Student: The target is a DUF4347 domain-containing protein from Alphaproteobacteria: MGVIVTVIDDSDRVGIAASVTRIGELYMTSVANMVANVLGFLATYTPPPPSPADVLAYSLSHGRLSAPPMPAAGTTKMSKLNVLDHGNTSGLQIGTDWVSTGSFARFQSEFARLTPKFESGAYVHLAHCEAGMNIRLMEMFADTFGVPVVAGRGLTNPVYRANTGNYVRVYPARAGSRPASDTFFWGPSSQ

The starting nanobody, numbered sequentially, is: QVQLVESGGGLVQAGGSLRLSCAASGRTDIIFGTGWFRQAPGKEREIVGAISRSGRRTYYADSVRGRVTISRDYAQNTVYLQMNSLKPEDTAVYYCAASGYMLSSRGLDPEHVNYWGQGTQVTVSS

Predicted complex (target, then binder):
Amino acid sequence: MGVIVTVIDDSDRVGIAASVTRIGELYMTSVANMVANVLGFLATYTPPPPSPADVLAYSLSHGRLSAPPMPAAGTTKMSKLNVLDHGNTSGLQIGTDWVSTGSFARFQSEFARLTPKFESGAYVHLAHCEAGMNIRLMEMFADTFGVPVVAGRGLTNPVYRANTGNYVRVYPARAGSRPASDTFFWGPSSQ
Amino acid sequence: QVQLVESGGGLVQAGGSLRLSCAASGRTDIIFGTGWFRQAPGKEREIVGAISRSGRRTYYADSVRGRVTISRDYAQNTVYLQMNSLKPEDTAVYYCAASGYMLSSRGLDPEHVNYWGQGTQVTVSS
């Protein structure tokens, strides 16, 4: 039921004359603008209507011909948030903002506005170069969002959504413990 | 495909200045990092500097930091390398480079540069 949201730096937008807009692909110019655009998208999003197979399954389970109820607009949560911009081992760019362990506190309240918008099992992908080399910053994101954060250790190709290195996943802190992390290979089908 | 054409090389006296240009054409919408490498005779090709597509991120090698500036002209799809206080050790062939990968802590990785220019000679006399 959740929706995948991808946010791309407006200045790194892939030039497309056809203007094919994928659902949940948004642009941003700053942290505050990113948060506003994600919240604005979610506020009006309605999932696609149920398929004939979904209607049949619902009808059988309820003993009559009926469709599953449509969720109200603006009630859908994110299953995944992708953020695409430049980065390095010291921090990452979100539009005109530079987010690092030193600057995170300036942006934390904005990021926290997204926290209730993640569904159970959701995660954030920081698709910035070398962001997976900065575990402390990933911990700050994970603790703020309340969901795992994933980033690659190498270079990012934003067209193919690929990274040249292994991925790191950092979990939010538990009661009284530090976040756990692990390293994995993220194959083409998982992105 | 992307084509890169360098210009602006030449002979200059030590202490002088020179501006190199790299004009890009073709599928430039898939390029996220552009920069300059140089290669002196008998030496390995080395990065000089790089700039992101937006111009908000730049990288400069330590050997040139403080003496060079890289910039973009978006209307002409051109990247410039302004070099000041030139030294004889700056003598090299300078290559424009473009990558579909975003910039990193080392600017551009030559193993992930997708397009190279043909090079322009810079010679710094004493």

Tutor: All structures and binding effects here are computed rather than measured.

Student: What is the net effect of D29V+F32L+R53H on binding?

Tutor: A predicted loss, so the starting design remains the baseline. Its Asp29 rests against target Gly15, Phe32 against target Asp12, Pro158 and Val159, and Arg53 hydrogen-bonds to the target's Arg13 backbone. The variant has no reliable placement, so the responsible mutation is unclear.

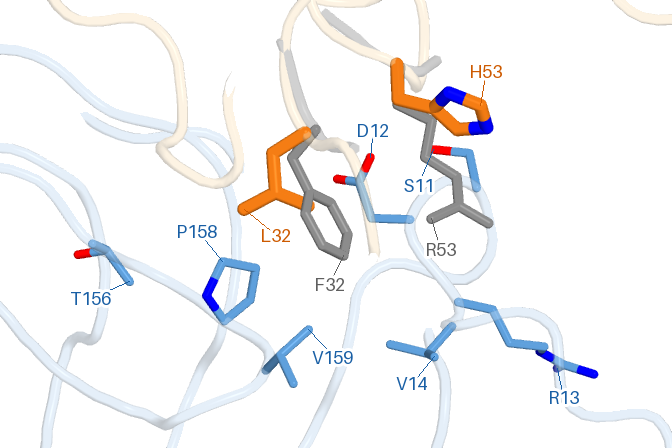
R53H and F32L overlaid on the baseline pose near target Asp12, Arg13 and Pro158, with old side chains gray, new ones orange and target residues blue. Only one of the repeated predictions is pictured each time, with dashes for its possible hydrogen bonds; the description keeps to bonds found in a majority of the models.

Student: Does R57N+M102L+S104G make it a weaker binder?

Tutor: No, a much stronger one in the prediction, and it becomes the baseline. Arg57 lay against target Gln93 and Trp98; Asn57 hydrogen-bonds to that glutamine and meets target His86. Leu102 keeps methionine's backbone hydrogen bond to target Thr156 and its packing on His86 and Pro158, trading Asp85 for Cys129 and Thr156 packing. Gly104 only grazes target Glu130 and its neighbors, where serine packed. Shorter side chains may let CDR2 and CDR3 seat better, but the credit is shared.

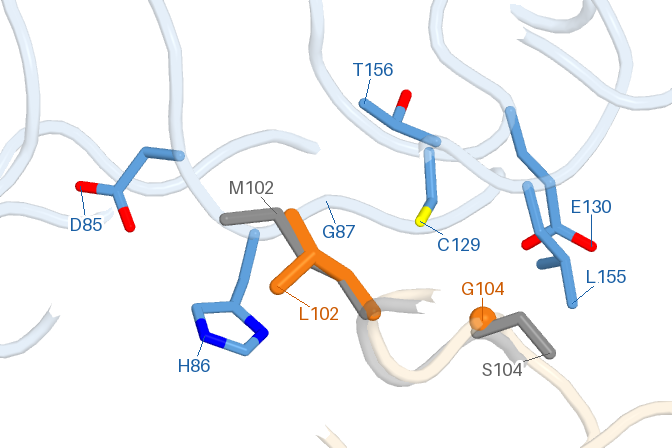
M102L and S104G near target His86, Cys129, Glu130 and Thr156.

Student: Is S54Y+L103F+G104L expected to enhance or reduce affinity?

Tutor: To reduce it greatly, with no dependable docking. Binder Ser54 only brushes target Ser11, while Leu103 and Gly104 skim target Gly87 and Cys129. Every replacement is bulkier, so light contact may not mean spare room.

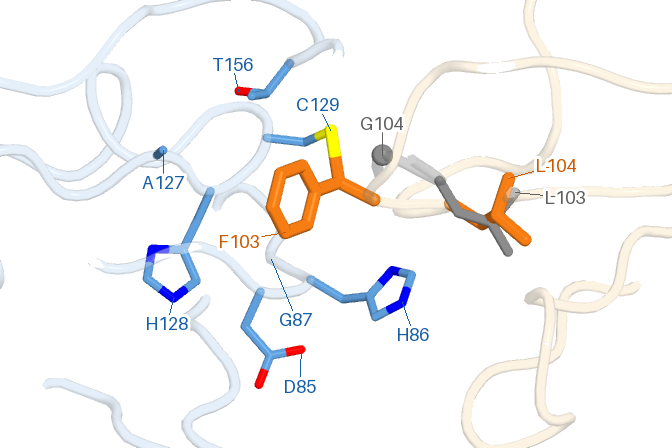
L103F and G104L near target His86, Gly87 and Cys129.

Student: Is S52V+N57A+G104R going to bind worse?

Tutor: Yes, far worse by prediction, and its position is unresolved. Binder Ser52 sits lightly against target His86. Alanine cannot make Asn57's hydrogen bond to target Gln93, and arginine may crowd the space around Gly104.

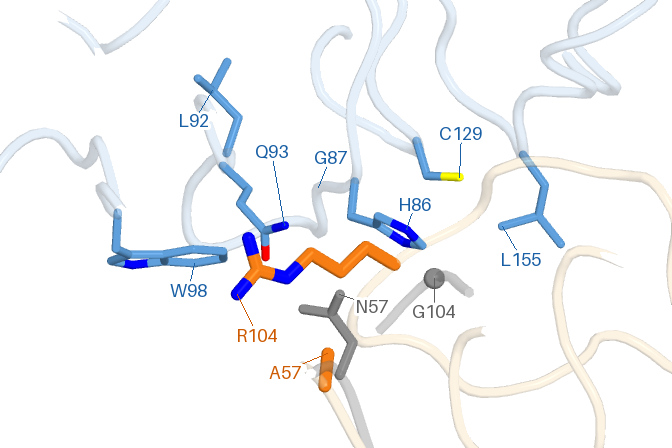
G104R and N57A on the baseline pose, near target His86, Gln93 and Cys129.

Student: Tell me plainly whether F32Y+G104L helps or harms.

Tutor: It harms modelled binding badly, leaving no credible complex. Phe32 in CDR1 lies against a largely nonpolar target patch including Ile16, Pro158 and Val159, which may not welcome a hydroxyl. Replacing Gly104 again accompanies a loss, though never alone.

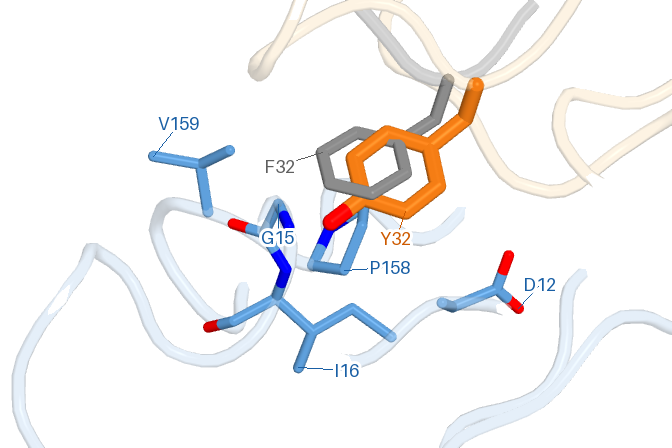
F32Y near target Ile16, Pro158 and Val159.

Student: Would ordering R56N+Y101Q+L102P give me a better binder?

Tutor: No, a much worse one is predicted, without a settled pose. Asparagine cannot reproduce binder Arg56's salt bridge to target Asp9. Glutamine replaces the Tyr101 ring lying along target Leu155 and Thr164, and proline lacks the backbone NH that Leu102 may need for bonding to target Thr156.

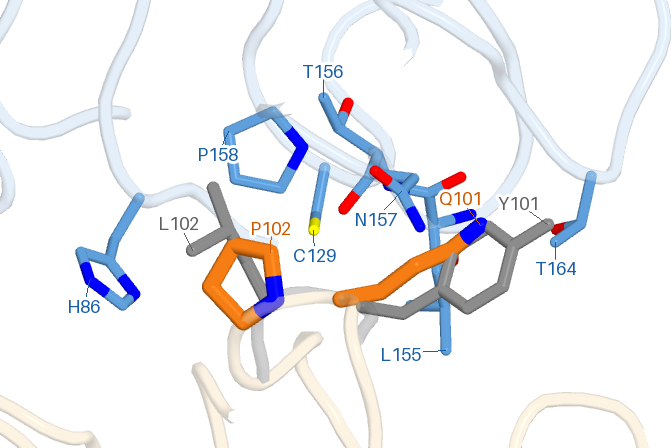
L102P and Y101Q on the baseline pose, near target Leu155, Thr156 and Thr164.

Student: What is the net effect of G100H+L102V?

Tutor: A large computed loss, with no trustworthy placement. Binder Gly100 makes a backbone hydrogen bond to target Asn157, and histidine could distort that stretch of CDR3. Valine may fall short of target His86, which Leu102 reaches.

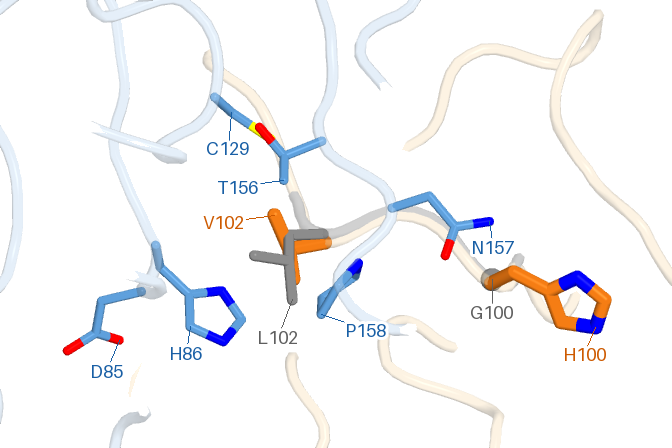
L102V and G100H near target His86, Thr156 and Asn157.

Student: Might D29Y+L103D+D109P weaken binding?

Tutor: Yes, greatly, in a prediction that cannot place it reliably. Binder Asp29 only grazes target Gly15, and Leu103 and Asp109 brush target Leu155. Such faint contacts explain little, though a new charge or proline could disturb CDR3.

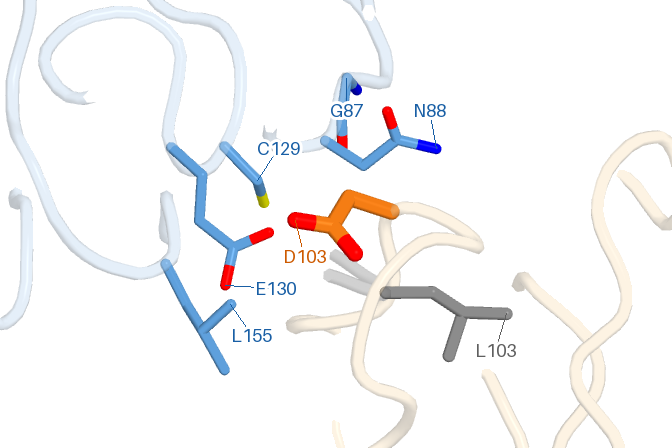
L103D on the baseline pose, near target Cys129, Glu130 and Leu155.

Student: Should F32Y+Y101R enhance affinity or reduce it?

Tutor: A sharp reduction is expected, and no clear pose emerges. Binder Tyr101 packs against uncharged target residues, Leu155, Thr156, Asn157 and Thr164, which offer arginine no salt bridge. The hydroxyl added to Phe32 also remains a suspect.

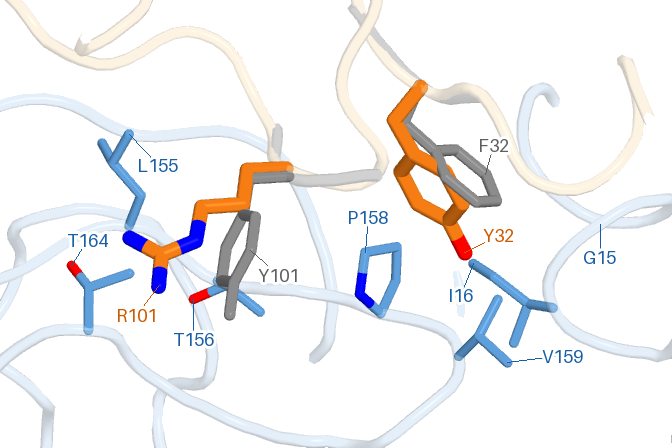
F32Y and Y101R on the baseline pose, near target Ile16, Leu155 and Val159.

Student: Will F32V+R53K+L103V bind worse?

Tutor: Yes, much worse as modelled, with docking uncertain. Binder Arg53 now only skims target Asp12, and Leu103 is also a light contact. Losing Phe32's broad coverage from target Ile16 to Val159 is a plausible cause, but is not isolated.

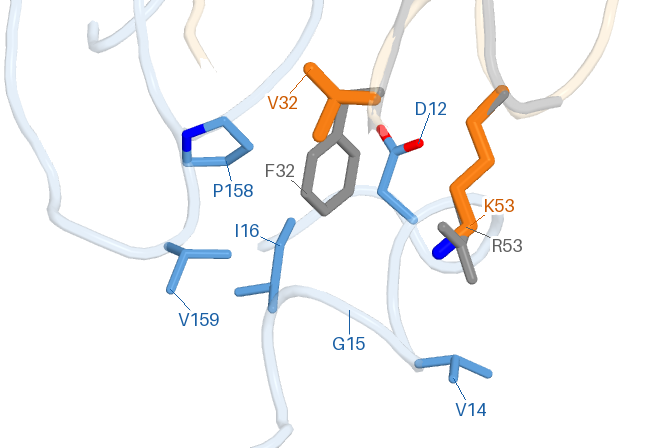
F32V and R53K on the baseline pose, near target Asp12, Ile16 and Val159.

Student: Does F32G+R53S+Y101K help or harm?

Tutor: It harms predicted binding severely, and no convincing complex forms. Besides shortening the lightly engaged Arg53, it removes the binder's rings from target Pro158 and Leu155, probably leaving one patch bare and the other facing a charge.

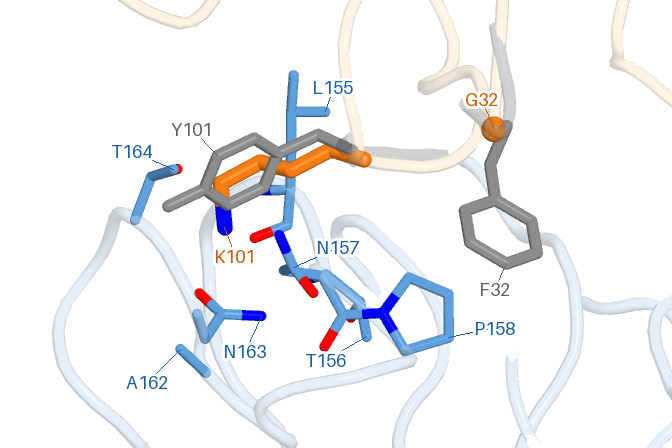
Y101K and F32G on the baseline pose, near target Leu155, Pro158 and Thr164.

Student: Would ordering Y101L+D109Y get me a better binder?

Tutor: Yes, a better one is predicted, and it becomes the baseline. Leu101 keeps tyrosine's packing on target Leu155, Asn157 and Thr164, though not Thr156. Where Asp109 hardly reached target Leu155, Tyr109 packs against it and target Glu130, also hydrogen-bonding to the glutamate. A neutral donor plausibly suits that acidic neighbor better than aspartate.

Elsewhere, binder Asn57 gains a hydrogen bond to target His86 and Ser105 bonds to target Thr89, while Gly100 loses its bond to target Asn157. Neither mutation can take sole credit.

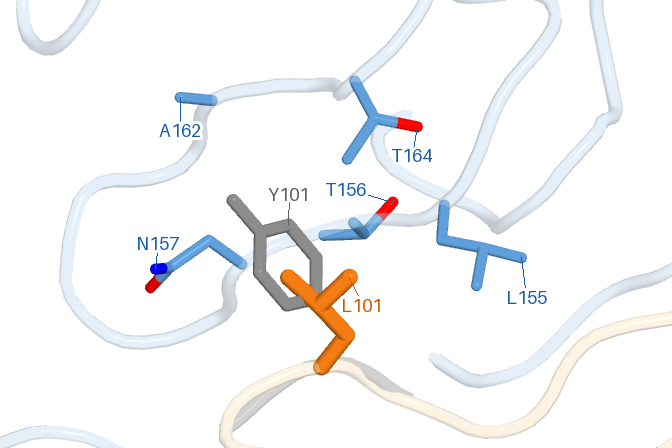
Y101L near target Leu155, Asn157 and Thr164.

Student: What is the net effect of N57R+L102A+Y109A?

Tutor: A large predicted loss, in a different pose. Binder residue 57 leaves target His86 and Gln93 for a salt bridge with Asp9. Ala102 swaps the backbone bond to target Thr156 for one to Gln93, and Ala109 loses steady contact. The new bonds apparently cannot make up for the lost CDR3 packing.

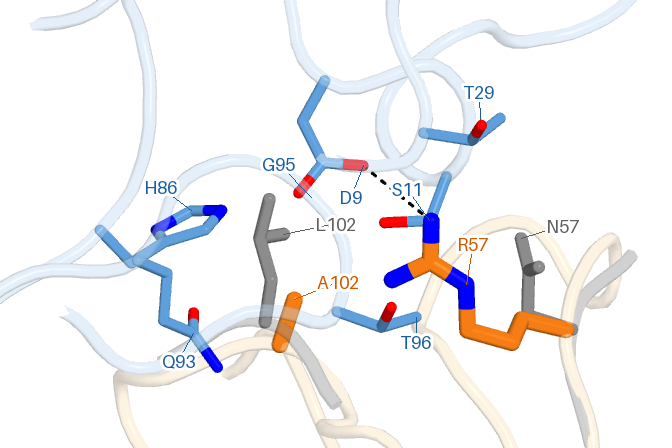
L102A and N57R near target Asp9, Ser11 and Gln93, with the old binder laid onto the new pose.

Student: I wonder whether S54A+L101I makes it weaker.

Tutor: Yes, far weaker by prediction. Binder Ala54 brushes target Ser11 and Asp12 just as serine did. Ile101 keeps target Leu155 and Asn157 but loses Thr164, and Tyr109 stops packing on target Glu130. Isoleucine's branching near the backbone may shift CDR3, although these modest changes hardly explain so large a drop.

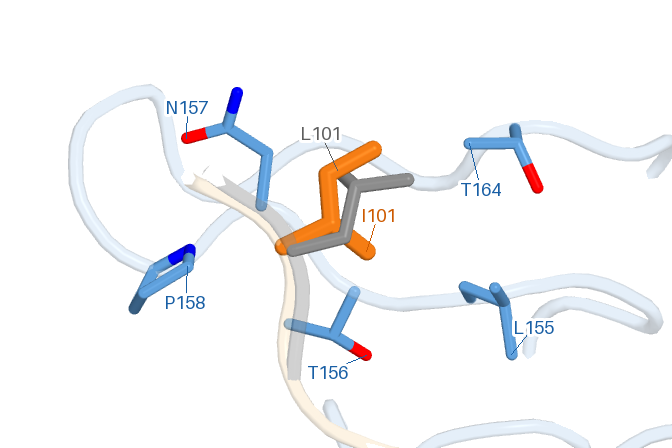
L101I near target Leu155, Asn157 and Thr164.

Student: Is R56E+Y109S expected to be enhancing or reducing?

Tutor: Strongly reducing, with no reliable pose. In this baseline, Arg56 forms salt bridges with target Asp9 and Asp85, which should repel glutamate. Serine is probably too short to bridge target Glu130 and Leu155 as Tyr109 does.

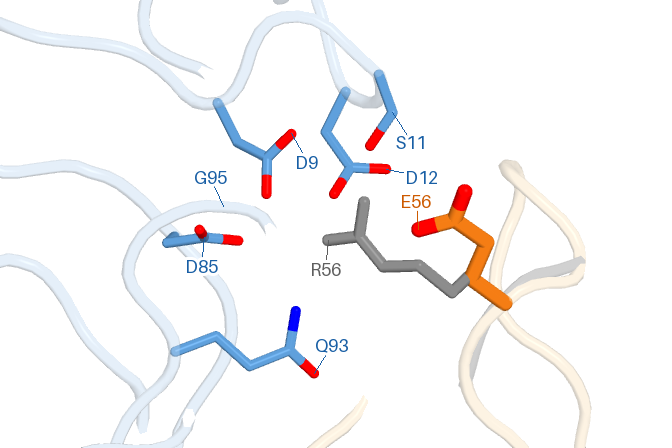
R56E on the baseline pose, near target Asp9, Ser11 and Asp85.

Student: Is I30R+R56K+L103A going to bind worse?

Tutor: Yes, far worse in the model, and its placement is doubtful. Binder Ile30 has no consistent target contact, and Leu103 only light ones. Lysine keeps Arg56's charge but may not engage target Asp9, Asp85 and Ser11 together. Changes in loop shape could matter as well.

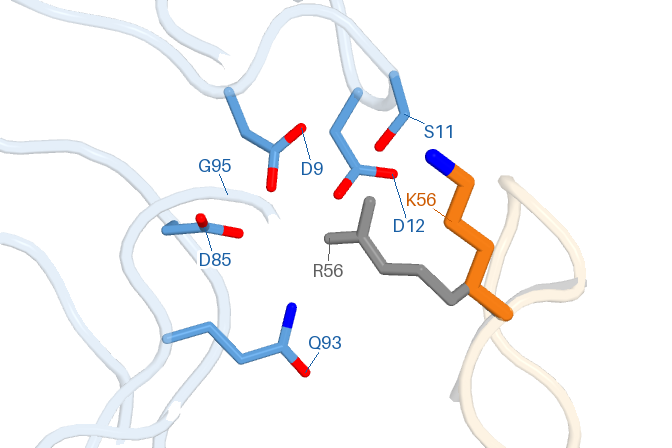
R56K on the baseline pose, near target Asp9, Ser11 and Asp85.

Student: Plainly, does I30V+N57D+L102A help or harm?

Tutor: It harms computed binding greatly, leaving docking unresolved. Binder Ile30 offers no steady contact to lose. Aspartate removes the amide with which Asn57 bonds to target His86 and Gln93, and alanine likely leaves a gap where Leu102 meets target His86 and Pro158.

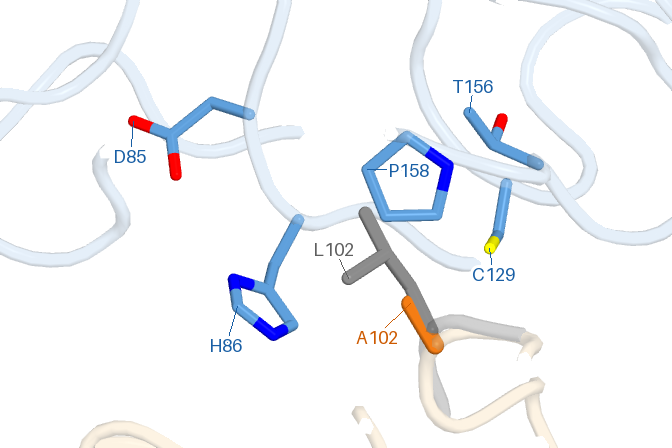
L102A on the baseline pose, near target His86, Thr156 and Pro158.

Student: Which design is best overall?

Tutor: The one carrying R57N+Y101L+M102L+S104G+D109Y. It is predicted to bind far better than the start, with moderate confidence in its interface: QVQLVESGGGLVQAGGSLRLSCAASGRTDIIFGTGWFRQAPGKEREIVGAISRSGRNTYYADSVRGRVTISRDYAQNTVYLQMNSLKPEDTAVYYCAASGLLLGSRGLYPEHVNYWGQGTQVTVSS

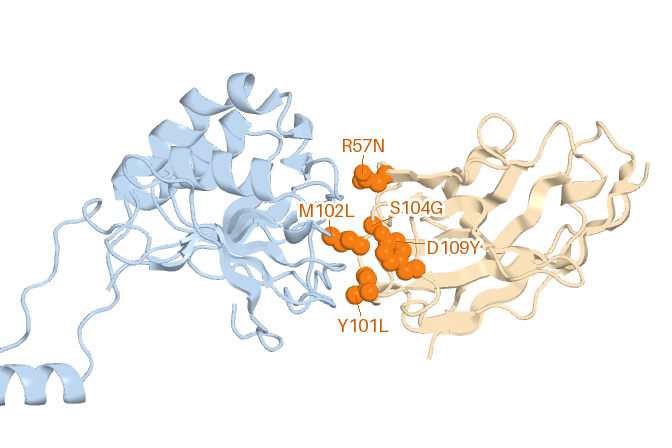
The final complex, with target pale blue, binder pale orange and side chains that differ from the start as orange spheres.

Student: What does this target want from a binder?

Tutor: The predictions favor polar partners in CDR2: Arg56 for target Asp9, Asp85 and Ser11, and Asn57 for target His86 and Gln93. They favor nonpolar packing along the target loop from Leu155 to Thr164, supplied by binder Phe32, Leu101 and Leu102, with the backbone of 102 bonded to target Thr156. Binder Ser105 and Tyr109 provide hydroxyls for target Glu130, and Gly104 keeps CDR3 compact there.

They disfavor variants that add bulk at binder position 104, put charge at 101, shrink 102 or replace Phe32, Arg56 or Leu103. Because the mutations always come in groups, each preference remains an inference.